Substitutions in a minibinder directed against a bacterial TIR domain-containing protein

The target was a TIR domain-containing protein from an Armatimonadota bacterium.

Target sequence: MAFITYNQLTRKVPNLLQQSTLRKSAETSQGKTVFLSHSTKDHEYVPGVIQLFSECDASTYVDDGDKRLPASPSHTTADILKRTIKQCPRFVVLVSPNSHSSHWIPWELGLADAYKTVAPVAILPIGPTSNEEAWAKTEYLGLYPRIVSVLDNLTYKYYVYDPRKGEIRWTLASWLKSEVS

Starting minibinder, 66 residues: HLLPLAEVRRERDRIVRSFAENGDFGMSPDEFFLVYRSAAAHSPEIARAFLRSLARAGLEFERRNQ

In silico complex, binder last:
Amino acid sequence: MAFITYNQLTRKVPNLLQQSTLRKSAETSQGKTVFLSHSTKDHEYVPGVIQLFSECDASTYVDDGDKRLPASPSHTTADILKRTIKQCPRFVVLVSPNSHSSHWIPWELGLADAYKTVAPVAILPIGPTSNEEAWAKTEYLGLYPRIVSVLDNLTYKYYVYDPRKGEIRWTLASWLKSEVS
Amino acid sequence: HLLPLAEVRRERDRIVRSFAENGDFGMSPDEFFLVYRSAAAHSPEIARAFLRSLARAGLEFERRNQ
Repeated sequence: MAFITYNQLTRKVPNLLQQSTLRKSAETSQGKTVFLSHSTKDHEYVPGVIQLFSECDASTYVDDGDKRLPASPSHTTADILKRTIKQCPRFVVLVSPNSHSSHWIPWELGLADAYKTVAPVAILPIGPTSNEEAWAKTEYLGLYPRIVSVLDNLTYKYYVYDPRKGEIRWTLASWLKSEVS
Repeated sequence: HLLPLAEVRRERDRIVRSFAENGDFGMSPDEFFLVYRSAAAHSPEIARAFLRSLARAGLEFERRNQ
């Protein structure tokens, strides 16, 4: 299994109008399957992630975890964050080598764990190559399910690895749709 | 070089207090990750409890600053 690469994500949505449409679709939280938290540093990869989940018939709400208070009061206050994490059946943190050390990540993971426990919470590690990095295993990120890619017959397939079992337990699609534990 | 459990507990409590009061860990990312990795090496459950304590501390910080 391997990291999802920057190129895998950017190639999913090469068209700028499609990128804008995907970003707009993820601005509201009502009825969404996935709460996607990301750093501003990973902003350009977000449309590819929204598209990846959409290919699994899952809708996404996107939040920039680097912002404690939004530019408008309609965004991530503590009450809105709690309600939105509870409302979305899945919580995913998008992280890269340059964003994984952001101080809000352990706080939001702890909040998601408190409401959902471990199984519905996942890390989406991305990087310039598909090589698994030690940082993903030695930090708070290694406690939670991890979304990974596998190249099979020239096609990428997406799965969720469960560190509690030490194995891939779900396709990404089944993880997004089924009750998980 | 990992920290013994007693030191992990002292540093965790200090980090959690700093986060609740100031909205930051009061240390560098490398220092924070040493404490976190040391907690996880003792057990995954100690590390998860640490993260849950940070969640409560972060909510307290935001409540104080509304």

Nothing was assayed, and all structures and effects on binding described here are model predictions.

The first mutant, G23L, was predicted to be strongly detrimental to binding relative to the starting design. The binder's Gly23 lay in a loop without steady target contact, and with leucine there the complex could not be placed reliably. Glycine may permit a loop conformation that leucine disfavours. The starting design remained the incumbent.

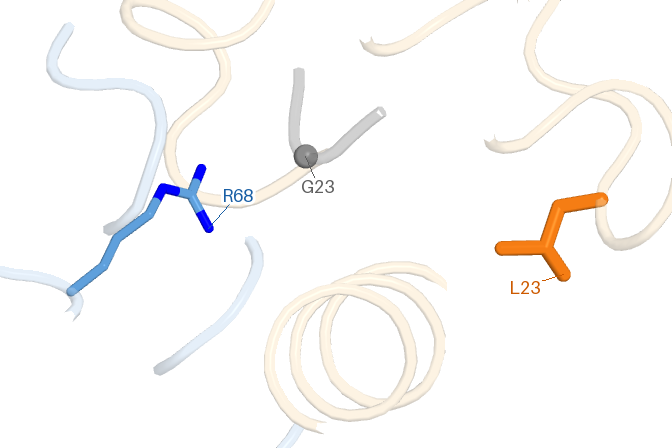
G23L laid onto the earlier design's pose near target Arg68, with the old side chain gray, the new one orange and target residues blue. Each close-up shows one of several predicted models, with close polar atoms joined by dashes; the text follows the consensus of the predictions, so the two can differ.

The Q66F change was predicted to be roughly neutral for binding. The binder's terminal Gln66 had no stable partner, whereas phenylalanine rested against target His75, as the binder's Glu62 now did too. Contact at a chain end, which is often mobile, apparently counted for little, and the substitution was not kept.

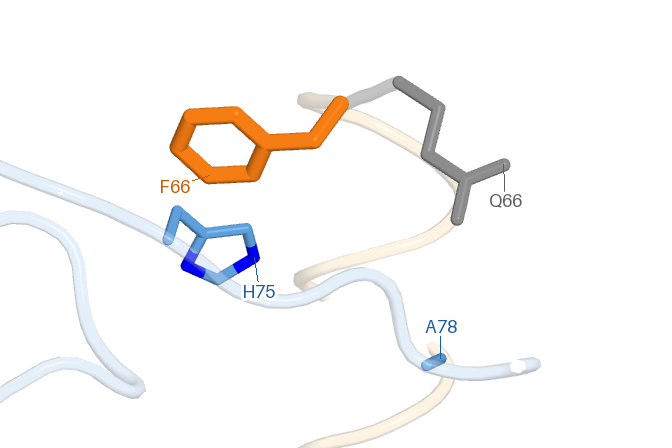
Q66F with target His75 and Ala78.

After F25Y and A55G together, predicted binding improved, and this mutant became the incumbent. In the binder's loop, Tyr25 preserved the contacts of phenylalanine with target His103 and Pro106 and added a hydrogen bond to the His103 backbone. In helix 3, Ala55 had lain against target Gly110 and Leu111, while glycine only grazed these and Trp107. The new hydrogen bond was a plausible source of the gain, but neither substitution was tested alone.

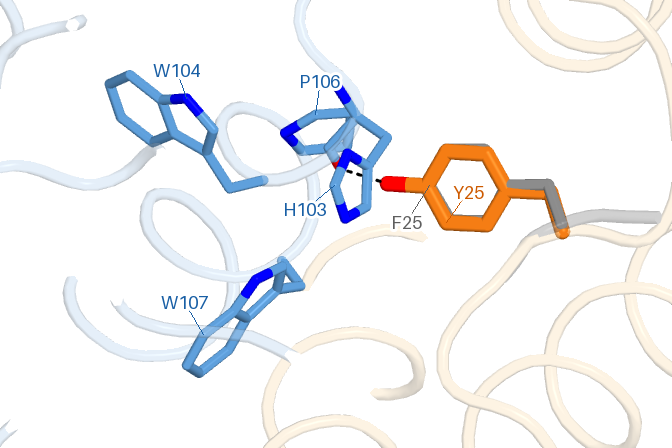
F25Y with target His103, Trp104, Pro106 and Trp107.

Carrying R52S and G58I, the modelled complex appeared much less stable than the incumbent. Arg52, in binder helix 3, had lain along target Gly110, Asp113 and Ala114 and formed a salt bridge with Asp113; the short, uncharged serine scarcely reached them. The binder's Ile58 met target Leu111, where glycine had skimmed Leu69 and Trp107, and the pose shifted. Either the missing charge pair or the added bulk could have been responsible.

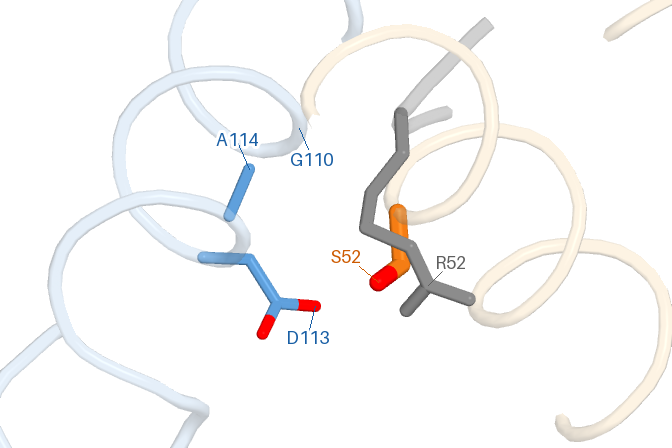
R52S with target Gly110, Asp113 and Ala114.

G55I was expected to be highly detrimental to binding compared with the incumbent. The binder's Gly55 had lightly touched target Trp107, Gly110 and Leu111, and isoleucine left the complex without a dependable pose. Since both alanine and glycine had been accommodated, a branched side chain probably needed more room than this close approach allowed.

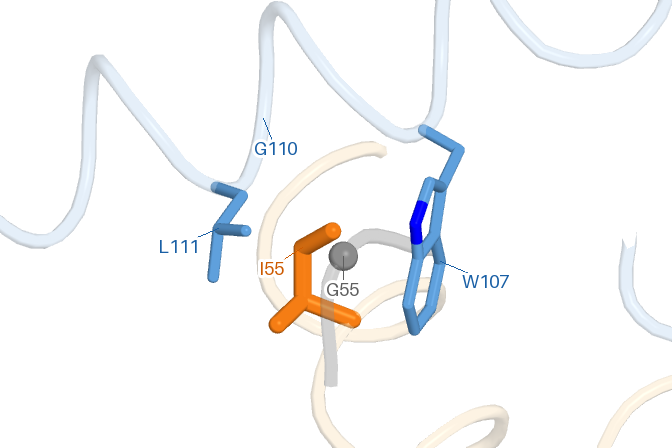
G55I with target Trp107, Gly110 and Leu111.

The combination of Y25T and L54N hurt predicted binding severely. At binder position 25, threonine lost the hydrogen bond to target His103 and the ring's contacts with His103 and Pro106. In helix 3, Leu54 had leaned on target Trp107, whereas the polar asparagine only brushed Trp107 and Leu111. The binder settled differently, its Phe19 leaving target Leu69 and Trp107. Both substitutions removed nonpolar surface, and their effects could not be separated.

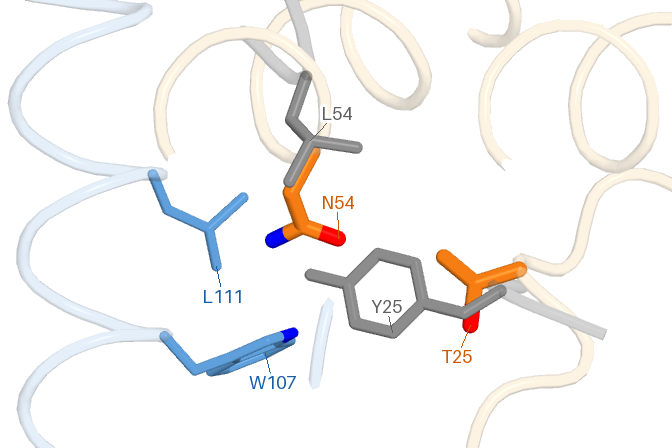
Y25T and L54N with target Trp107 and Leu111, the old binder laid onto the new pose.

Predicted binding after Y25N and E62V was greatly reduced. The binder's Glu62, late in helix 3, had touched target Leu69 and Ala78 and hydrogen-bonded to the Ala78 backbone. Neither Val62 nor Asn25 held any steady contact, and the pose again moved. The shorter side chains probably could not span the gaps that glutamate and tyrosine had bridged.

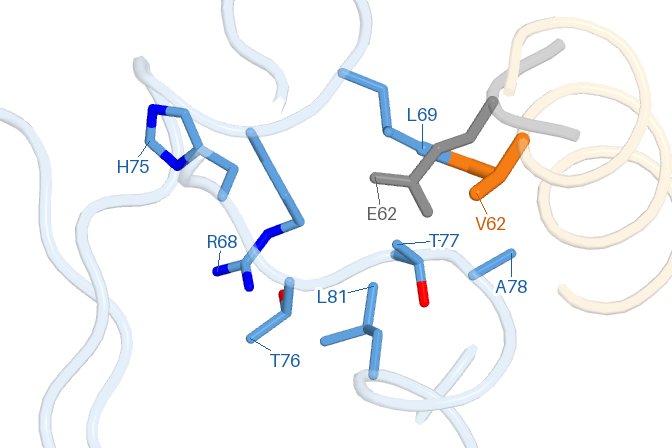
E62V with target Arg68, Leu69, Thr77, Ala78 and Leu81.

With E62D and Q66M, the computed complex appeared less stable than the incumbent. The binder's Asp62 retained the hydrogen bond to target Ala78 but, being a methylene shorter, no longer reached Leu69. Its Met66 made only glancing contact with target Thr76. The binder's Phe33 and Leu51 also lost touch with target Tyr140. Reach may therefore have mattered at position 62, although the paired substitution left this uncertain.

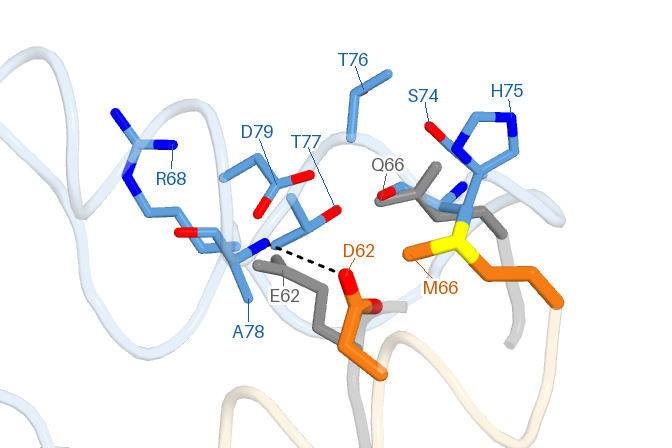
E62D and Q66M with target Arg68, Thr76, Thr77 and Ala78.

R48M was likely, on prediction, to be very detrimental to binding relative to the incumbent. Arg48, in binder helix 3, had combined a salt bridge to target Asp113 with packing against Val118 and Leu143. Methionine kept that packing and extended it to target Tyr144, but could not pair with the aspartate. Additional nonpolar contact thus seemed a poor replacement for a positive charge near Asp113.

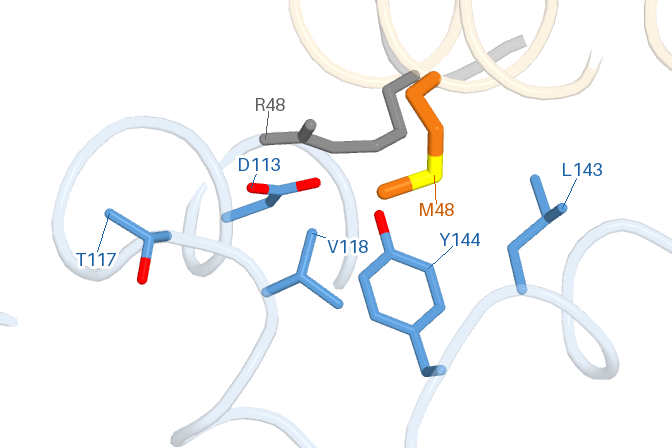
R48M with target Asp113, Val118, Leu143 and Tyr144.

The R48I and F61P changes together were predicted to hurt binding greatly. No reliable pose emerged, so the new contacts could not be assessed. Isoleucine again removed the binder's charge at position 48, while proline replaced a ring that had rested against target Leu69 and Pro70. Proline also lacks a backbone amide hydrogen and may have disrupted helix 3.

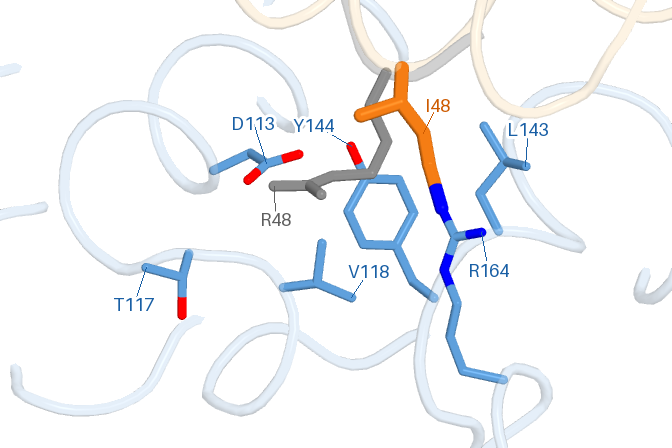
R48I with target Asp113, Val118, Leu143 and Tyr144.

Binding after E62M was predicted to improve, and the substitution was carried forward in a new incumbent. The binder's Met62 gave up the glutamate's hydrogen bond to target Ala78 and its contact with Leu69, but lay against Arg68, Thr77, Ala78 and Leu81. Elsewhere, the binder's Arg37 gained a salt bridge with target Glu139. A long, flexible, nonpolar side chain appeared to suit this site, consistent with the poorer showing of the mutants bearing valine or aspartate.

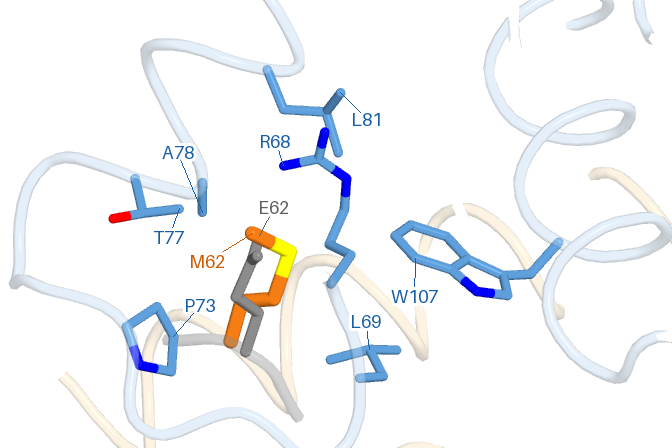
E62M with target Arg68, Leu69, Thr77, Ala78 and Leu81.

Carrying F33L and Y36V, the modelled complex appeared more stable than the incumbent, which this mutant replaced. Both positions lay in binder helix 2. Leu33 contacted target Glu139 and Tyr140, where phenylalanine had contacted Ser101 and Tyr140. Val36 stayed against target Glu139 and Tyr140 but lost the tyrosine's contact with Leu143 and its hydrogen bond to the Glu139 backbone. The contacts alone did not explain the gain; smaller aliphatic side chains may have let the helix sit more comfortably.

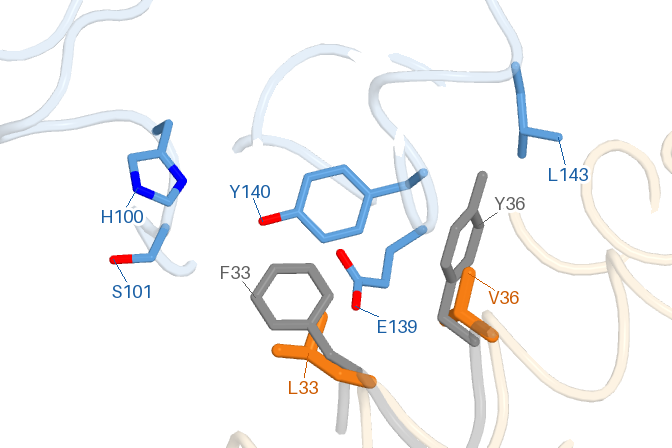
Y36V and F33L with target Ser101, Glu139, Tyr140 and Leu143.

L51H with F61I was expected to be detrimental to binding relative to the incumbent. Leu51, in binder helix 3, had nestled among target Pro106, Tyr140 and Tyr144, and the more polar histidine kept only Pro106. The binder's Ile61 touched target Leu69 just as phenylalanine had. The salt bridge between binder Arg37 and target Glu139 also disappeared. These changes pointed towards position 51, without isolating it.

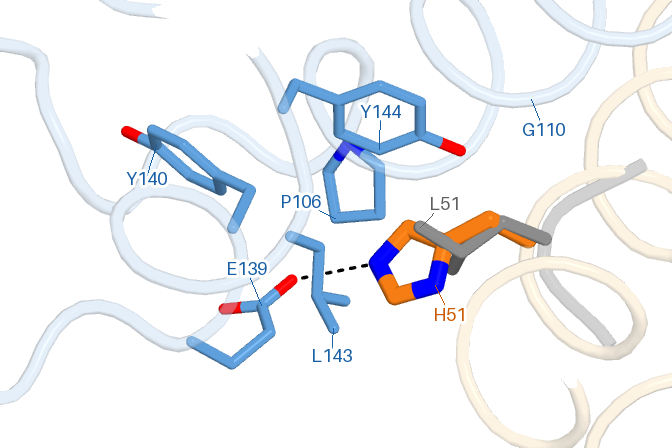
L51H with target Pro106, Tyr140 and Tyr144.

The paired reversions Y25F and M62E hurt predicted binding substantially. The binder's Phe25 touched target His103 and Pro106 but lacked the hydroxyl needed to bond to the His103 backbone. Its Glu62 regained target Leu69 and the hydrogen bond to Ala78 while losing Arg68 and Leu81. The result agreed with the earlier advantage of methionine, though the share due to the tyrosine hydroxyl remained unresolved.

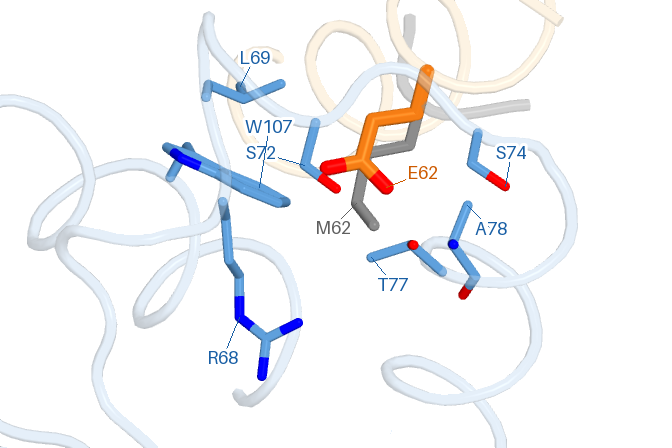
M62E with target Arg68, Leu69, Thr77 and Ala78.

After L51I, predicted binding was sharply reduced. The binder's Ile51 touched target Leu109 in place of Pro106, Tyr140 and Tyr144, and its Leu59 lost contact with target Lys82. Isoleucine matches leucine in size and is similarly hydrophobic, but branches closer to the backbone. As histidine had also missed both tyrosines, the site seemed to require the particular shape of leucine.

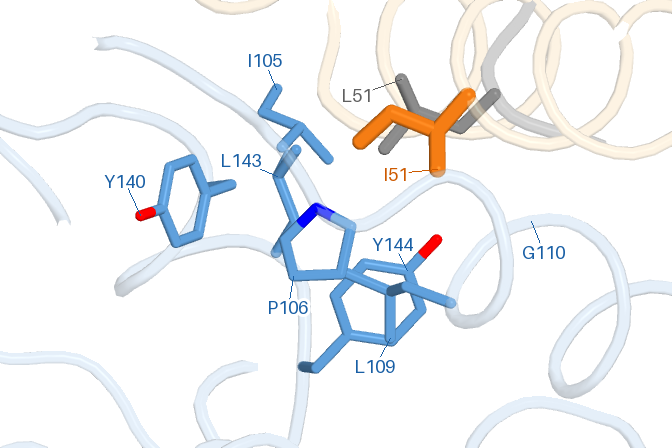
L51I with target Pro106, Leu109, Tyr140 and Tyr144.

With R56K, the computed complex appeared about as stable as the incumbent, which was retained. At this position in binder helix 3, arginine and lysine alike only skirted target Leu111 and Ala114. Exchanging one long cationic side chain for another at the margin of the interface presumably altered little.

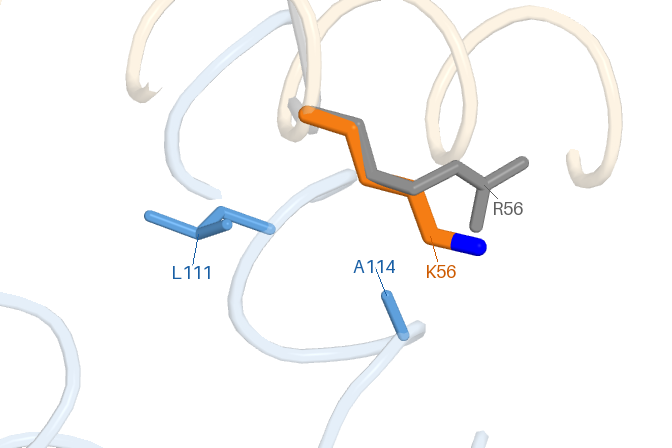
R56K with target Leu111 and Ala114.

R37H with G55W was predicted to be strongly detrimental to binding relative to the incumbent. In binder helix 2, His37 still touched target Glu139 but lost the arginine's salt bridge. The binder's Trp55 went far beyond the light touch of glycine, meeting target Leu81, Lys82, Trp107, Gly110, Leu111 and Tyr115 and hydrogen-bonding to Tyr115. However, the binder's Val36, Arg48 and Leu51 lost contact with target Glu139, Leu143 and Tyr140, respectively. The bulky ring may have levered the binder away from that patch, although the lost charge could also have contributed.

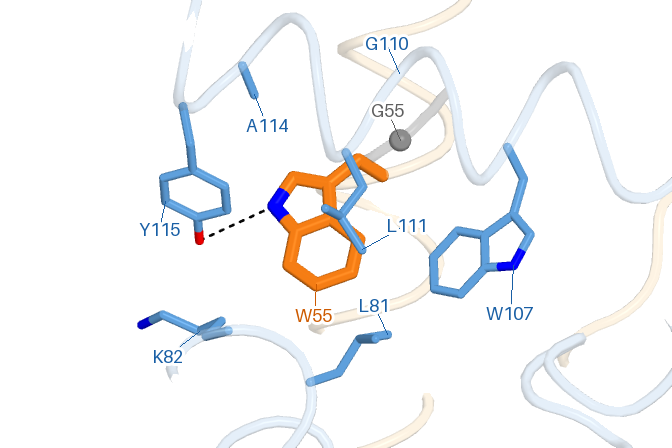
G55W with target Leu81, Lys82, Trp107, Gly110, Leu111 and Tyr115.

The best design overall was therefore the mutant that introduced F33L and Y36V and also carried F25Y, A55G and E62M. Its predicted binding was far better than that of the starting design, and its interface was modelled with confidence.

Final sequence: HLLPLAEVRRERDRIVRSFAENGDYGMSPDEFLLVVRSAAAHSPEIARAFLRSLGRAGLEFMRRNQ

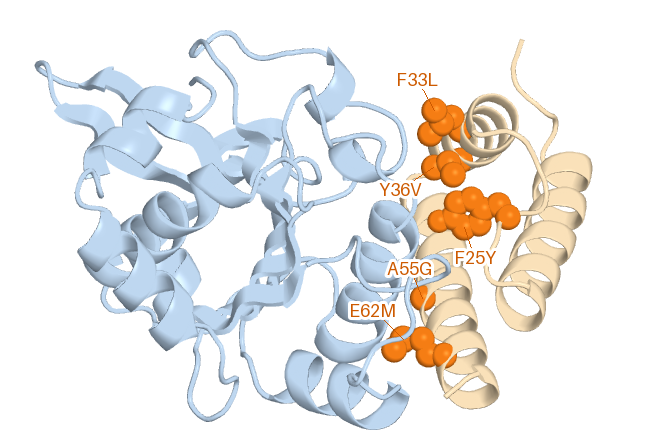
The whole final complex, with the target pale blue, the binder pale orange and side chains differing from the start shown as orange spheres.

Taken together, the predictions favoured a binder whose helix 3 carried most of the interface. They called for leucine at position 51, among target Pro106, Tyr140 and Tyr144, and a long nonpolar side chain such as methionine at 62, against target Arg68, Ala78 and Leu81. Arginine was preferred at binder position 48, although its salt bridge with target Asp113 was absent from the final model, where Arg52 supplied that pairing. Evidence from combined substitutions supported a very small residue at binder position 55, facing target Gly110, and leucine at 54, against Trp107.

Beyond that helix, and again on evidence from paired substitutions, the predictions favoured an aromatic residue at binder position 25, probably tyrosine for its bond to target His103, and modest aliphatic side chains at 33 and 36 with arginine at 37, around target Glu139 and Tyr140. The substitutions tried at binder positions 56 and 66 offered no evident benefit. The changes to avoid were replacing the loop glycine at 23 with leucine, adding bulk at 55, reshaping Leu51, shortening the side chains at 25 or 62, putting proline in helix 3, and removing positive charge near target Asp113.